# Reading a minibinder's interface with an ESAT-6-like protein

The target is an ESAT-6-like protein from Clostridium, or possibly one domain of it. The site is a long, mostly helical surface, with hydrophobic side chains interspersed among polar ones.

Target sequence: MSRVEVDVEEFKRAAQTFITAADNCKAMEYKIKQVTEGLLNTWEGDTKKAFRNEYNDLTKGMYNYDEMLRIIADDINRIGESFKEVDNELKKSILK

The starting binder, 90 residues with two helices facing the site: MAKKKKKKIKKLLEELVAEGEEYQAEQEKIQDKIEAFAEEVRKDDDDKDEEEVAEEYKDLLKDYLDFKKSTIEKLKDQVRILKEISDEER

All structures and binding effects here are predictions rather than measurements, and may be mistaken. A script chooses each variant's edits and applies them to the best design so far. Edited residues belong to the binder, and the partners they touch belong to the target.

## From target Phe11 to the Trp43 loop

Is combining Leu13→Ala, Ile30→Val, Glu35→Asp and Lys58→Ala expected to increase affinity? Leu13 rests against target Glu10 and Phe11, and Lys58 forms a salt bridge with target Glu54.

Result: No; little change is expected, and the starting design stays. Ala13 keeps only Phe11 and the Glu54 bridge disappears, but Asp35 gains a bridge to target Lys31, which may compensate.

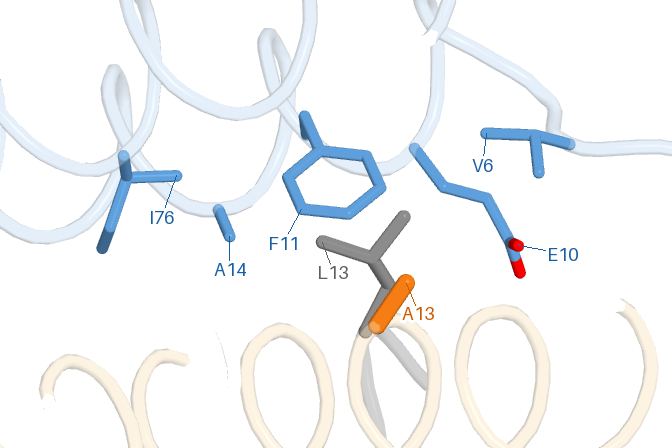
Leu13→Ala beside target Glu10 and Phe11, with the old side chain gray, the new one orange and target residues blue. The close-ups each come from a single predicted structure, whose polar contacts are dashed; the text follows the consensus of the predictions, so the two can differ.

Do Ile9→Phe, Glu21→Asp, Tyr23→Ala and Val41→Leu push predicted affinity up or down? In the first helix, Ile9 touches target Val6, Phe11 and Phe83, while Tyr23 spans target Ala21 and Leu69.

Result: Down. Phe9 shifts to target Ile79 and Phe83, and Ala23 has no lasting partner. Either change in hydrophobic packing could be responsible.

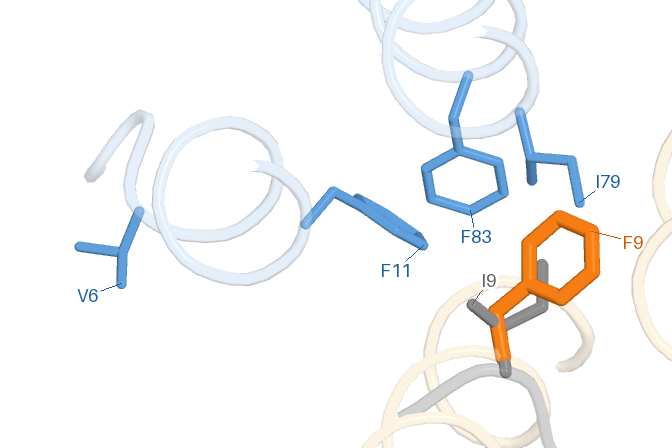
Ile9→Phe among target Val6, Phe11, Ile79 and Phe83.

Is a variant with Lys69→Glu, Ile72→Ser, Glu89→Ser and Arg90→Gln predicted to bind better, worse or the same? In the second helix, Ile72 sits against target Tyr65, Met68 and Leu69.

Result: About the same. Ser72 retains only Tyr65, a loss perhaps offset by a new hydrogen bond from binder Gln27 to target Asn24.

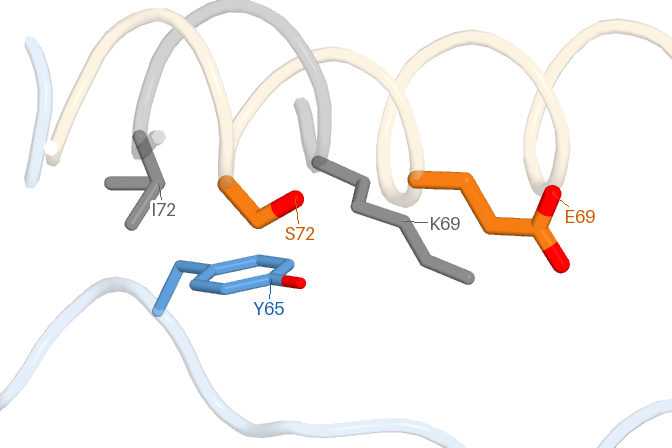
Ile72→Ser and Lys69→Glu near target Tyr65, with the old binder overlaid on the new pose.

Does modelled binding rise after Lys7→Ser, Gln27→Ser, Glu50→Thr and Val53→Glu? Gln27 hydrogen-bonds to the backbone of target Asn24, and Glu50 and Val53 lie against target Trp43.

Result: No, it stays roughly flat. Ser27 loses contact, but Thr50 and Glu53 still meet Trp43. Glu53 adds a hydrogen bond there, possibly balancing the loss.

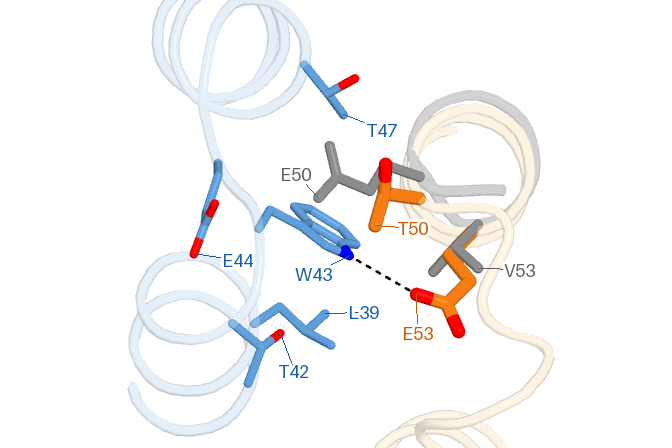
Glu50→Thr and Val53→Glu around target Trp43 and Thr47.

## The hydrophobic stretch from target Phe18 to Leu39

Should Lys6→Val, Val53→Ser, Tyr64→Phe and Leu75→Gln be expected to increase affinity? Lys6 pairs with target Asp87, Tyr64 touches target Met28 and Ile32, and Leu75 meets target Phe18 and Ile72.

Result: No; a decrease is expected. Val6 cannot form the salt bridge, Phe64 trades Ile32 for target Met62, and Gln75 keeps only Phe18. A polar amide in that oily patch may be costly.

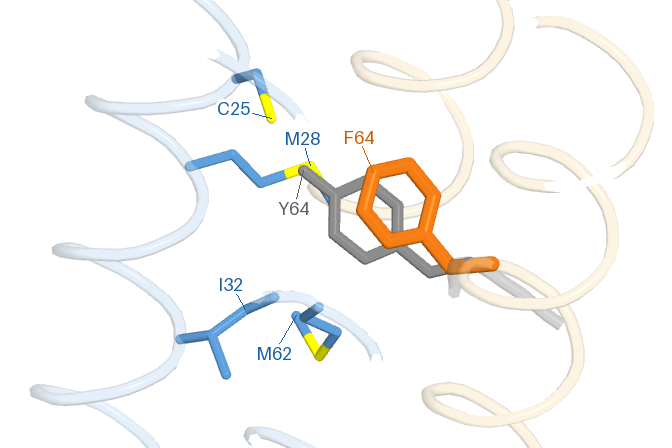
Tyr64→Phe beside target Met28, Ile32 and Met62.

Which way do Ile30→Ala, Ile34→Thr, Glu50→Lys and Tyr57→Ala move computed affinity? Ile34 contacts target Met28 and Ile32. Tyr57 nestles among target Val35, Thr36, Leu39 and Phe51, hydrogen-bonding to Thr36 and the Ile32 backbone.

Result: Down. Ala57 reaches only Phe51, and Thr34 merely grazes the target. Losing the tyrosine, which supplies both a broad ring and a hydroxyl, is a likely cause, though it is not tested alone.

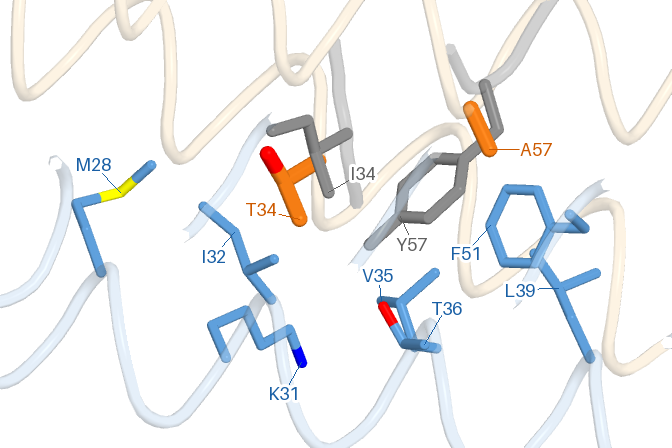
Tyr57→Ala and Ile34→Thr facing target Ile32, Val35, Thr36 and Phe51.

How does predicted binding with Leu13→Asn, Ala38→Arg, Ile72→Leu and Leu75→Phe compare with the best design so far? Ala38 touches target Val35, while Ile72 and Leu75 cover the patch containing target Tyr65 and Phe18.

Result: Much the same. Leu72 holds target Tyr65 and Met68, and Phe75 lies against target Phe18 and Leu69. Both remain hydrophobic, which probably preserves the fit.

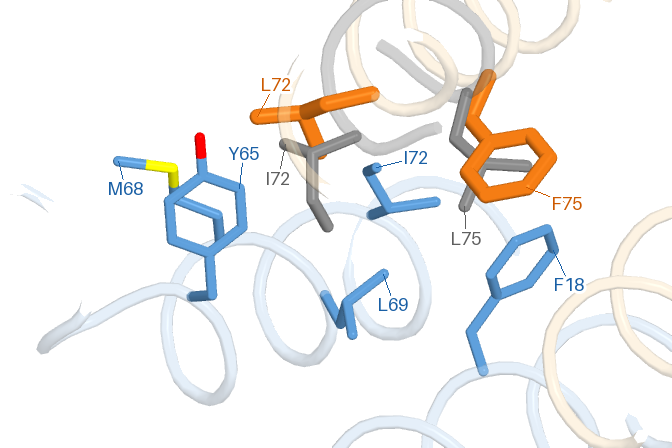
Ile72→Leu and Leu75→Phe near target Phe18, Tyr65, Met68 and Leu69.

Does computed binding strengthen with Leu13→Ala, Phe37→Leu, Glu50→Tyr and Leu82→Glu? Phe37 touches target Leu39, Glu50 meets target Trp43 and Thr47, and Leu82 contacts target Phe11 and Ile79.

Result: No, it falls. Tyr50 lies against target Thr42 and Trp43, but Leu37 loses its partner and Glu82 only brushes its neighbors. Lost packing and a charge facing nonpolar residues are plausible causes.

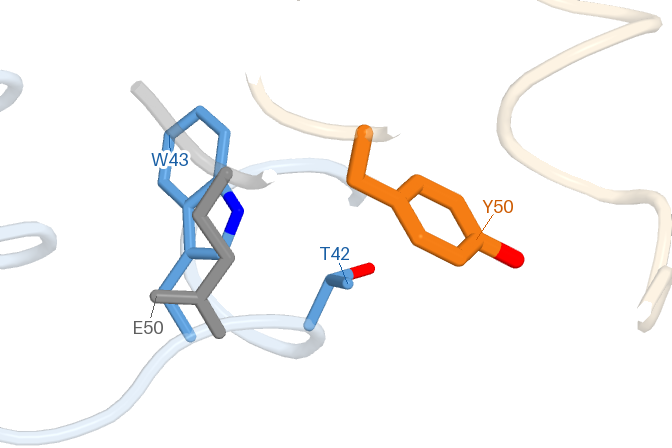
Glu50→Tyr at target Thr42 and Trp43, with the old binder overlaid on the new pose.

Is higher affinity expected from Gln27→Glu, Tyr64→Trp, Leu65→Met and Lys83→Tyr? Tyr64 covers target Met28 and Ile32, and Leu65 touches target Leu58, Thr59 and Met62.

Result: No; no real change is expected. Trp64 adds Met62, Met65 exchanges Leu58 for target Tyr65, and Glu27 lacks the hydrogen bond to target Asn24. Gains and losses may cancel.

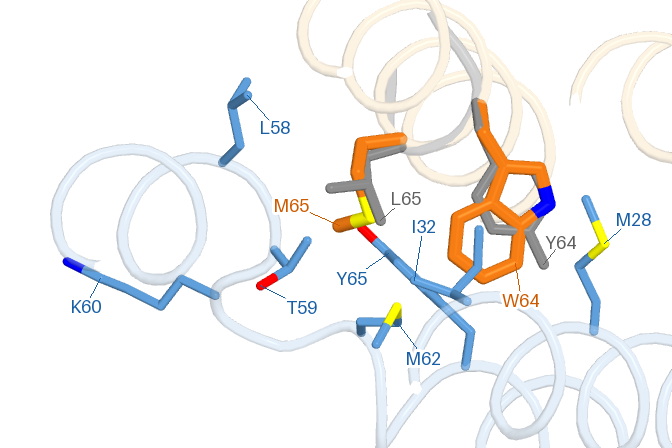
Leu65→Met and Tyr64→Trp among target Met28, Ile32, Met62 and Tyr65.

## The target's charged residues Glu10, Lys31 and Asp87

Do Lys6→Arg, Leu13→Val, Gln27→Glu and Leu65→Lys send predicted affinity up or down? Lys6 leans on target Phe83 and forms a salt bridge with target Asp87.

Result: Neither direction, it seems. Arg6 keeps the bridge while moving against target Val4 and Val6, and Val13 keeps the leucine's partners. Conserved charge and packing may explain the tolerance.

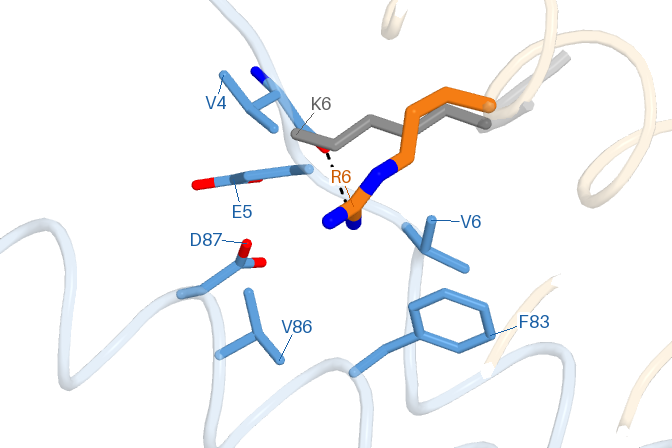
Lys6→Arg near target Val4, Val6, Phe83 and Asp87.

Is modelled binding better, worse or the same with Lys6→Arg, Lys10→Asn, Glu35→Gln and Leu61→His? Lys10 pairs with target Glu10, Glu35 touches target Lys31, and Leu61 sits between target Ile32 and Tyr55.

Result: Worse. Asn10 loses the salt bridge, and Gln35 hardly reaches Lys31. His61 adds target Leu58 and Met62, but burying its polar ring may cost more than those contacts return.

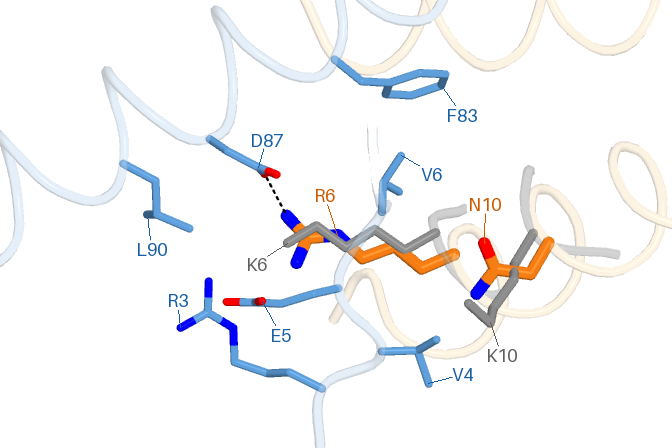
Lys6→Arg and Lys10→Asn beside target Val4, Glu5, Val6 and Asp87.

Are Ile9→Leu, Gln31→Ser, Glu50→Asp and Glu89→Ser expected to raise affinity? Ile9 contacts target Val6, Phe11 and Phe83, Gln31 meets target Met28, and Glu50 touches target Trp43 and Thr47.

Result: No; it is expected to hold about level. Asp50 hydrogen-bonds to Trp43 and Ser31 to target Lys31, but Leu9 keeps only Phe83, perhaps cancelling any benefit.

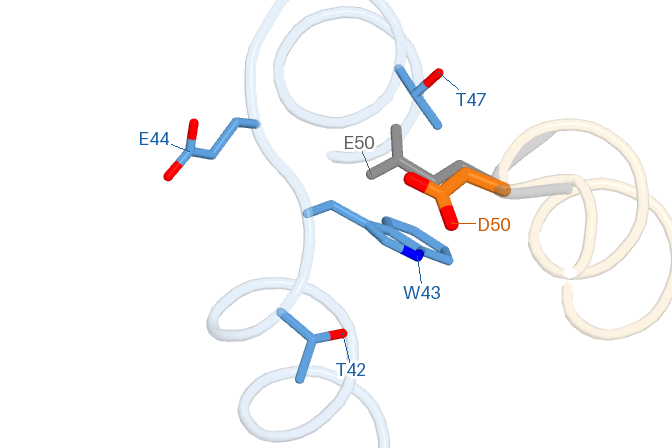
Glu50→Asp beside target Trp43 and Thr47.

Where do Glu35→Asp, Ala54→Leu, Leu65→Val and Arg90→Val take predicted affinity? Ala54 faces target Trp43 and Phe51, and Leu65 spans target Leu58, Thr59 and Met62.

Result: Neither clearly up nor down. Leu54 keeps both aromatic partners, while the shorter Val65 reaches only Met62. A salt bridge from Asp35 to target Lys31 may make up the difference.

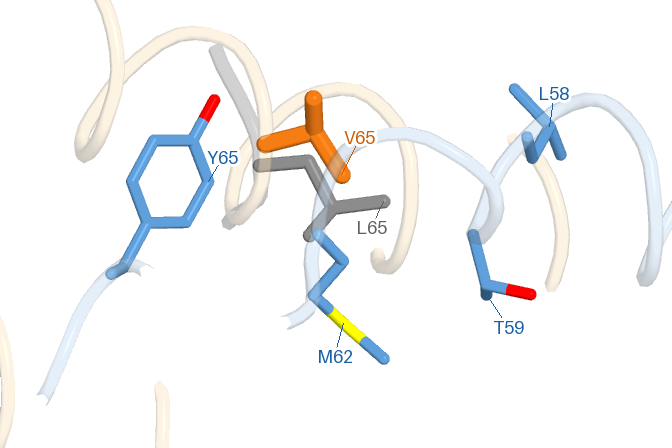
Leu65→Val near target Leu58, Thr59 and Met62.

Is a variant carrying Lys6→Pro, Lys10→Arg, Glu51→Arg and Val79→Ala predicted to bind better, worse or the same? Lys6 and Lys10 pair with target Asp87 and Glu10 respectively, and Val79 touches target Ile76.

Result: About the same. Pro6 and Ala79 give up those contacts. Arg10 keeps its bridge and adds a hydrogen bond to the backbone of target Glu5, which may compensate.

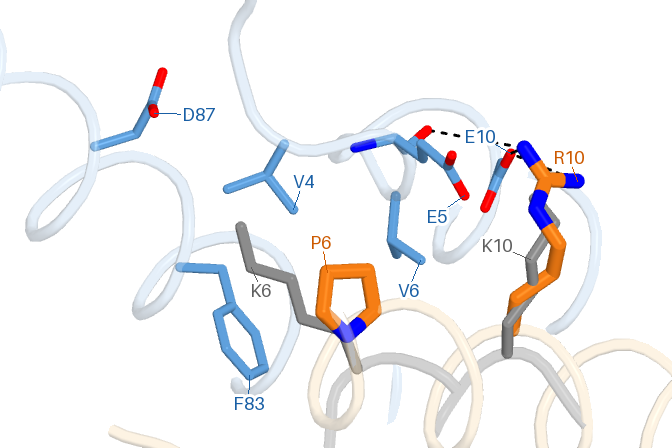
Lys10→Arg and Lys6→Pro near target Val4, Glu5, Glu10 and Asp87.

## The surfaces around target Ala14 and Leu58

Does modelled binding rise with Val17→Trp, Gln27→Ser, Leu82→Thr and Lys83→Phe? Val17 sits on target Ala14, and Leu82 touches target Phe11 and Ile79.

Result: No, it stays about level. Trp17 adds target Arg13 and a hydrogen bond to target Thr17, while Thr82 loses Phe11. Packing also thins elsewhere, possibly offsetting the larger ring.

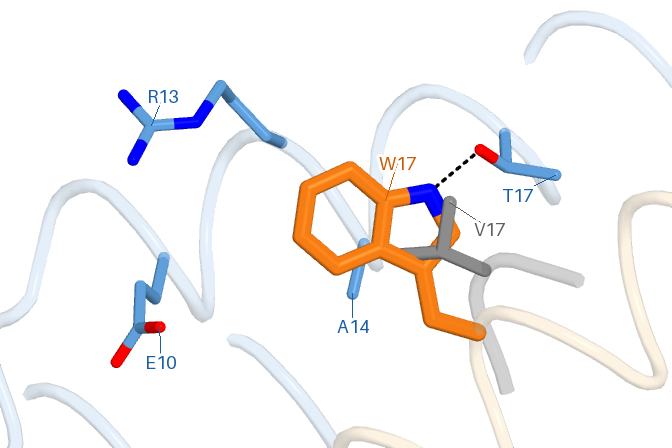
Val17→Trp over target Arg13, Ala14 and Thr17.

Is an affinity increase expected from Tyr64→Phe, Leu65→Phe, Leu75→Ala and Arg90→Ala? Tyr64 meets target Met28 and Ile32, Leu65 lies along target Leu58, Thr59 and Met62, and Leu75 touches target Phe18 and Ile72.

Result: No; little change is expected. Both phenylalanines keep the old partners, Phe65 adds a backbone hydrogen bond to target Tyr65, and Ala75 still reaches Phe18. The Tyr64 hydroxyl appears dispensable here.

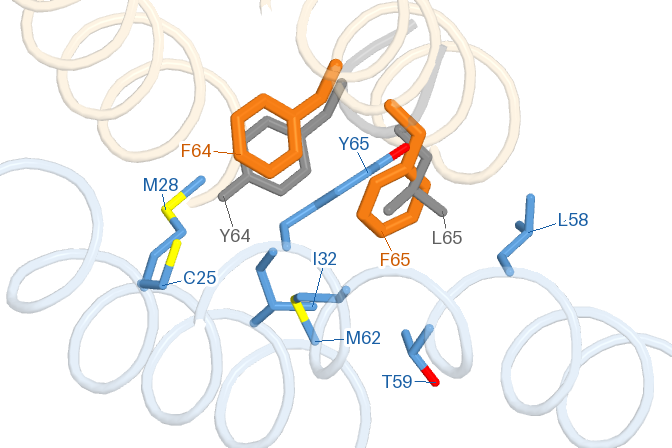
Leu65→Phe and Tyr64→Phe among target Met28, Ile32, Leu58, Met62 and Tyr65.

Do Glu14→Arg, Gln27→Glu, Glu50→Asp and Lys62→Arg push computed affinity up or down? Glu14 has no stable partner, Gln27 bonds to target Asn24, Glu50 touches target Trp43 and Thr47, and Lys62 grazes target Leu58.

Result: Up, and all four edits are carried forward. Arg14 forms a salt bridge with target Glu10, Asp50 hydrogen-bonds to Trp43, and Arg62 settles against Leu58, while Glu27 makes only glancing contact. Glu27 and Asp50 appear in earlier neutral variants, so the arginines are plausible contributors, though neither is isolated. Several earlier models put binder Glu14 near target Glu10, suggesting that attraction replaces repulsion.

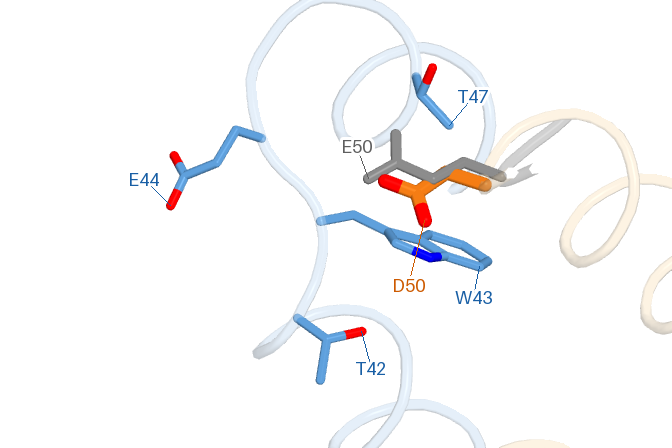
Glu50→Asp near target Thr42, Trp43, Glu44 and Thr47.

Are Leu13→Met, Leu16→Arg, Gln31→Met and Arg62→Lys predicted to leave binding better, worse or the same? In the best design so far, Leu13 touches target Glu10, Phe11 and Ala14, and Leu16 meets target Phe18 and Ile76.

Result: Worse, so these edits are dropped. Met13 keeps only Phe11 and Arg16 merely skims the surface, although Met31 gains contacts. Position 13 has tolerated other residues, making the charge at hydrophobic position 16 a likely suspect.

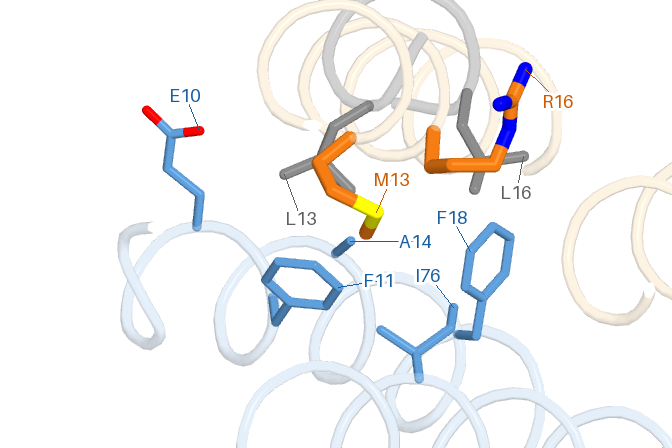
Leu13→Met and Leu16→Arg facing target Phe11, Ala14, Phe18 and Ile76.

Does predicted binding rise after Lys6→Arg, Gln24→Met, Val53→Gln and Lys58→Leu? Lys6 now only brushes target Val4. Gln24 touches target Ala21 and hydrogen-bonds to target Asn24 and the Thr17 backbone. Val53 meets target Trp43, and Lys58 pairs with target Glu54.

Result: Yes, it rises, and these edits are kept. Arg6 bridges to target Asp87, Met24 lies across target Thr20 and Ala21, and Leu58 reaches target Phe51. Gln53 hydrogen-bonds to Trp43 as binder Asp50 gives up that bond. Added nonpolar packing and the restored bridge may outweigh the lost polar contacts, but no single edit can be credited.

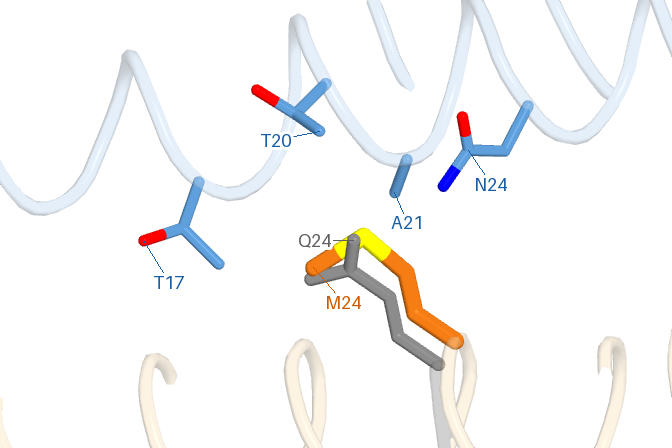
Gln24→Met beside target Thr17, Thr20, Ala21 and Asn24.

## The whole interface

This last variant is the best overall and is predicted to bind better than the start. It carries Lys6→Arg, Glu14→Arg, Gln24→Met, Gln27→Glu, Glu50→Asp, Val53→Gln, Lys58→Leu and Lys62→Arg, and its interface is modelled with confidence.

Final sequence: MAKKKRKKIKKLLRELVAEGEEYMAEEEKIQDKIEAFAEEVRKDDDDKDDEEQAEEYLDLLRDYLDFKKSTIEKLKDQVRILKEISDEER

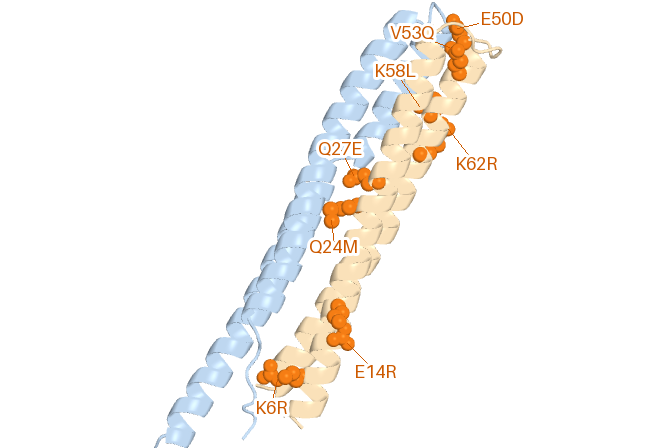
The final complex, with the target pale blue, the binder pale orange and side chains that differ from the start as orange spheres.

The predictions favor a hydrophobic stripe along both binder helices: Ile9 against target Phe11 and Phe83, Leu16 against target Phe18, Tyr23 against target Ala21 and Leu69, Ile34 and Leu61 against target Ile32, Phe37 against target Leu39, and Leu82 against target Ile79. Binder Tyr57 combines broad packing with a hydrogen bond to target Thr36. Because edits come in groups, each position's importance is an inference.

Around that stripe, the predictions favor positive side chains at binder positions 6, 10 and 62, facing target Asp87, Glu10 and Glu54 respectively. Arginine at 14 may also help, although its bridge is not among the final model's steady contacts. Nonpolar residues at 24 and 58 accompany improvement, as does a hydrogen-bond partner for target Trp43 at 50 or 53, though that bond also occurs in neutral variants.

The predictions disfavor variants that trim binder Tyr23 or Tyr57 to alanine, put a charge at 16 or 82, or place a polar side chain at 61 or 75. Extra aromatic bulk at 17, 64 or 65 brings no evident gain, so matching the local chemistry appears to matter more than size.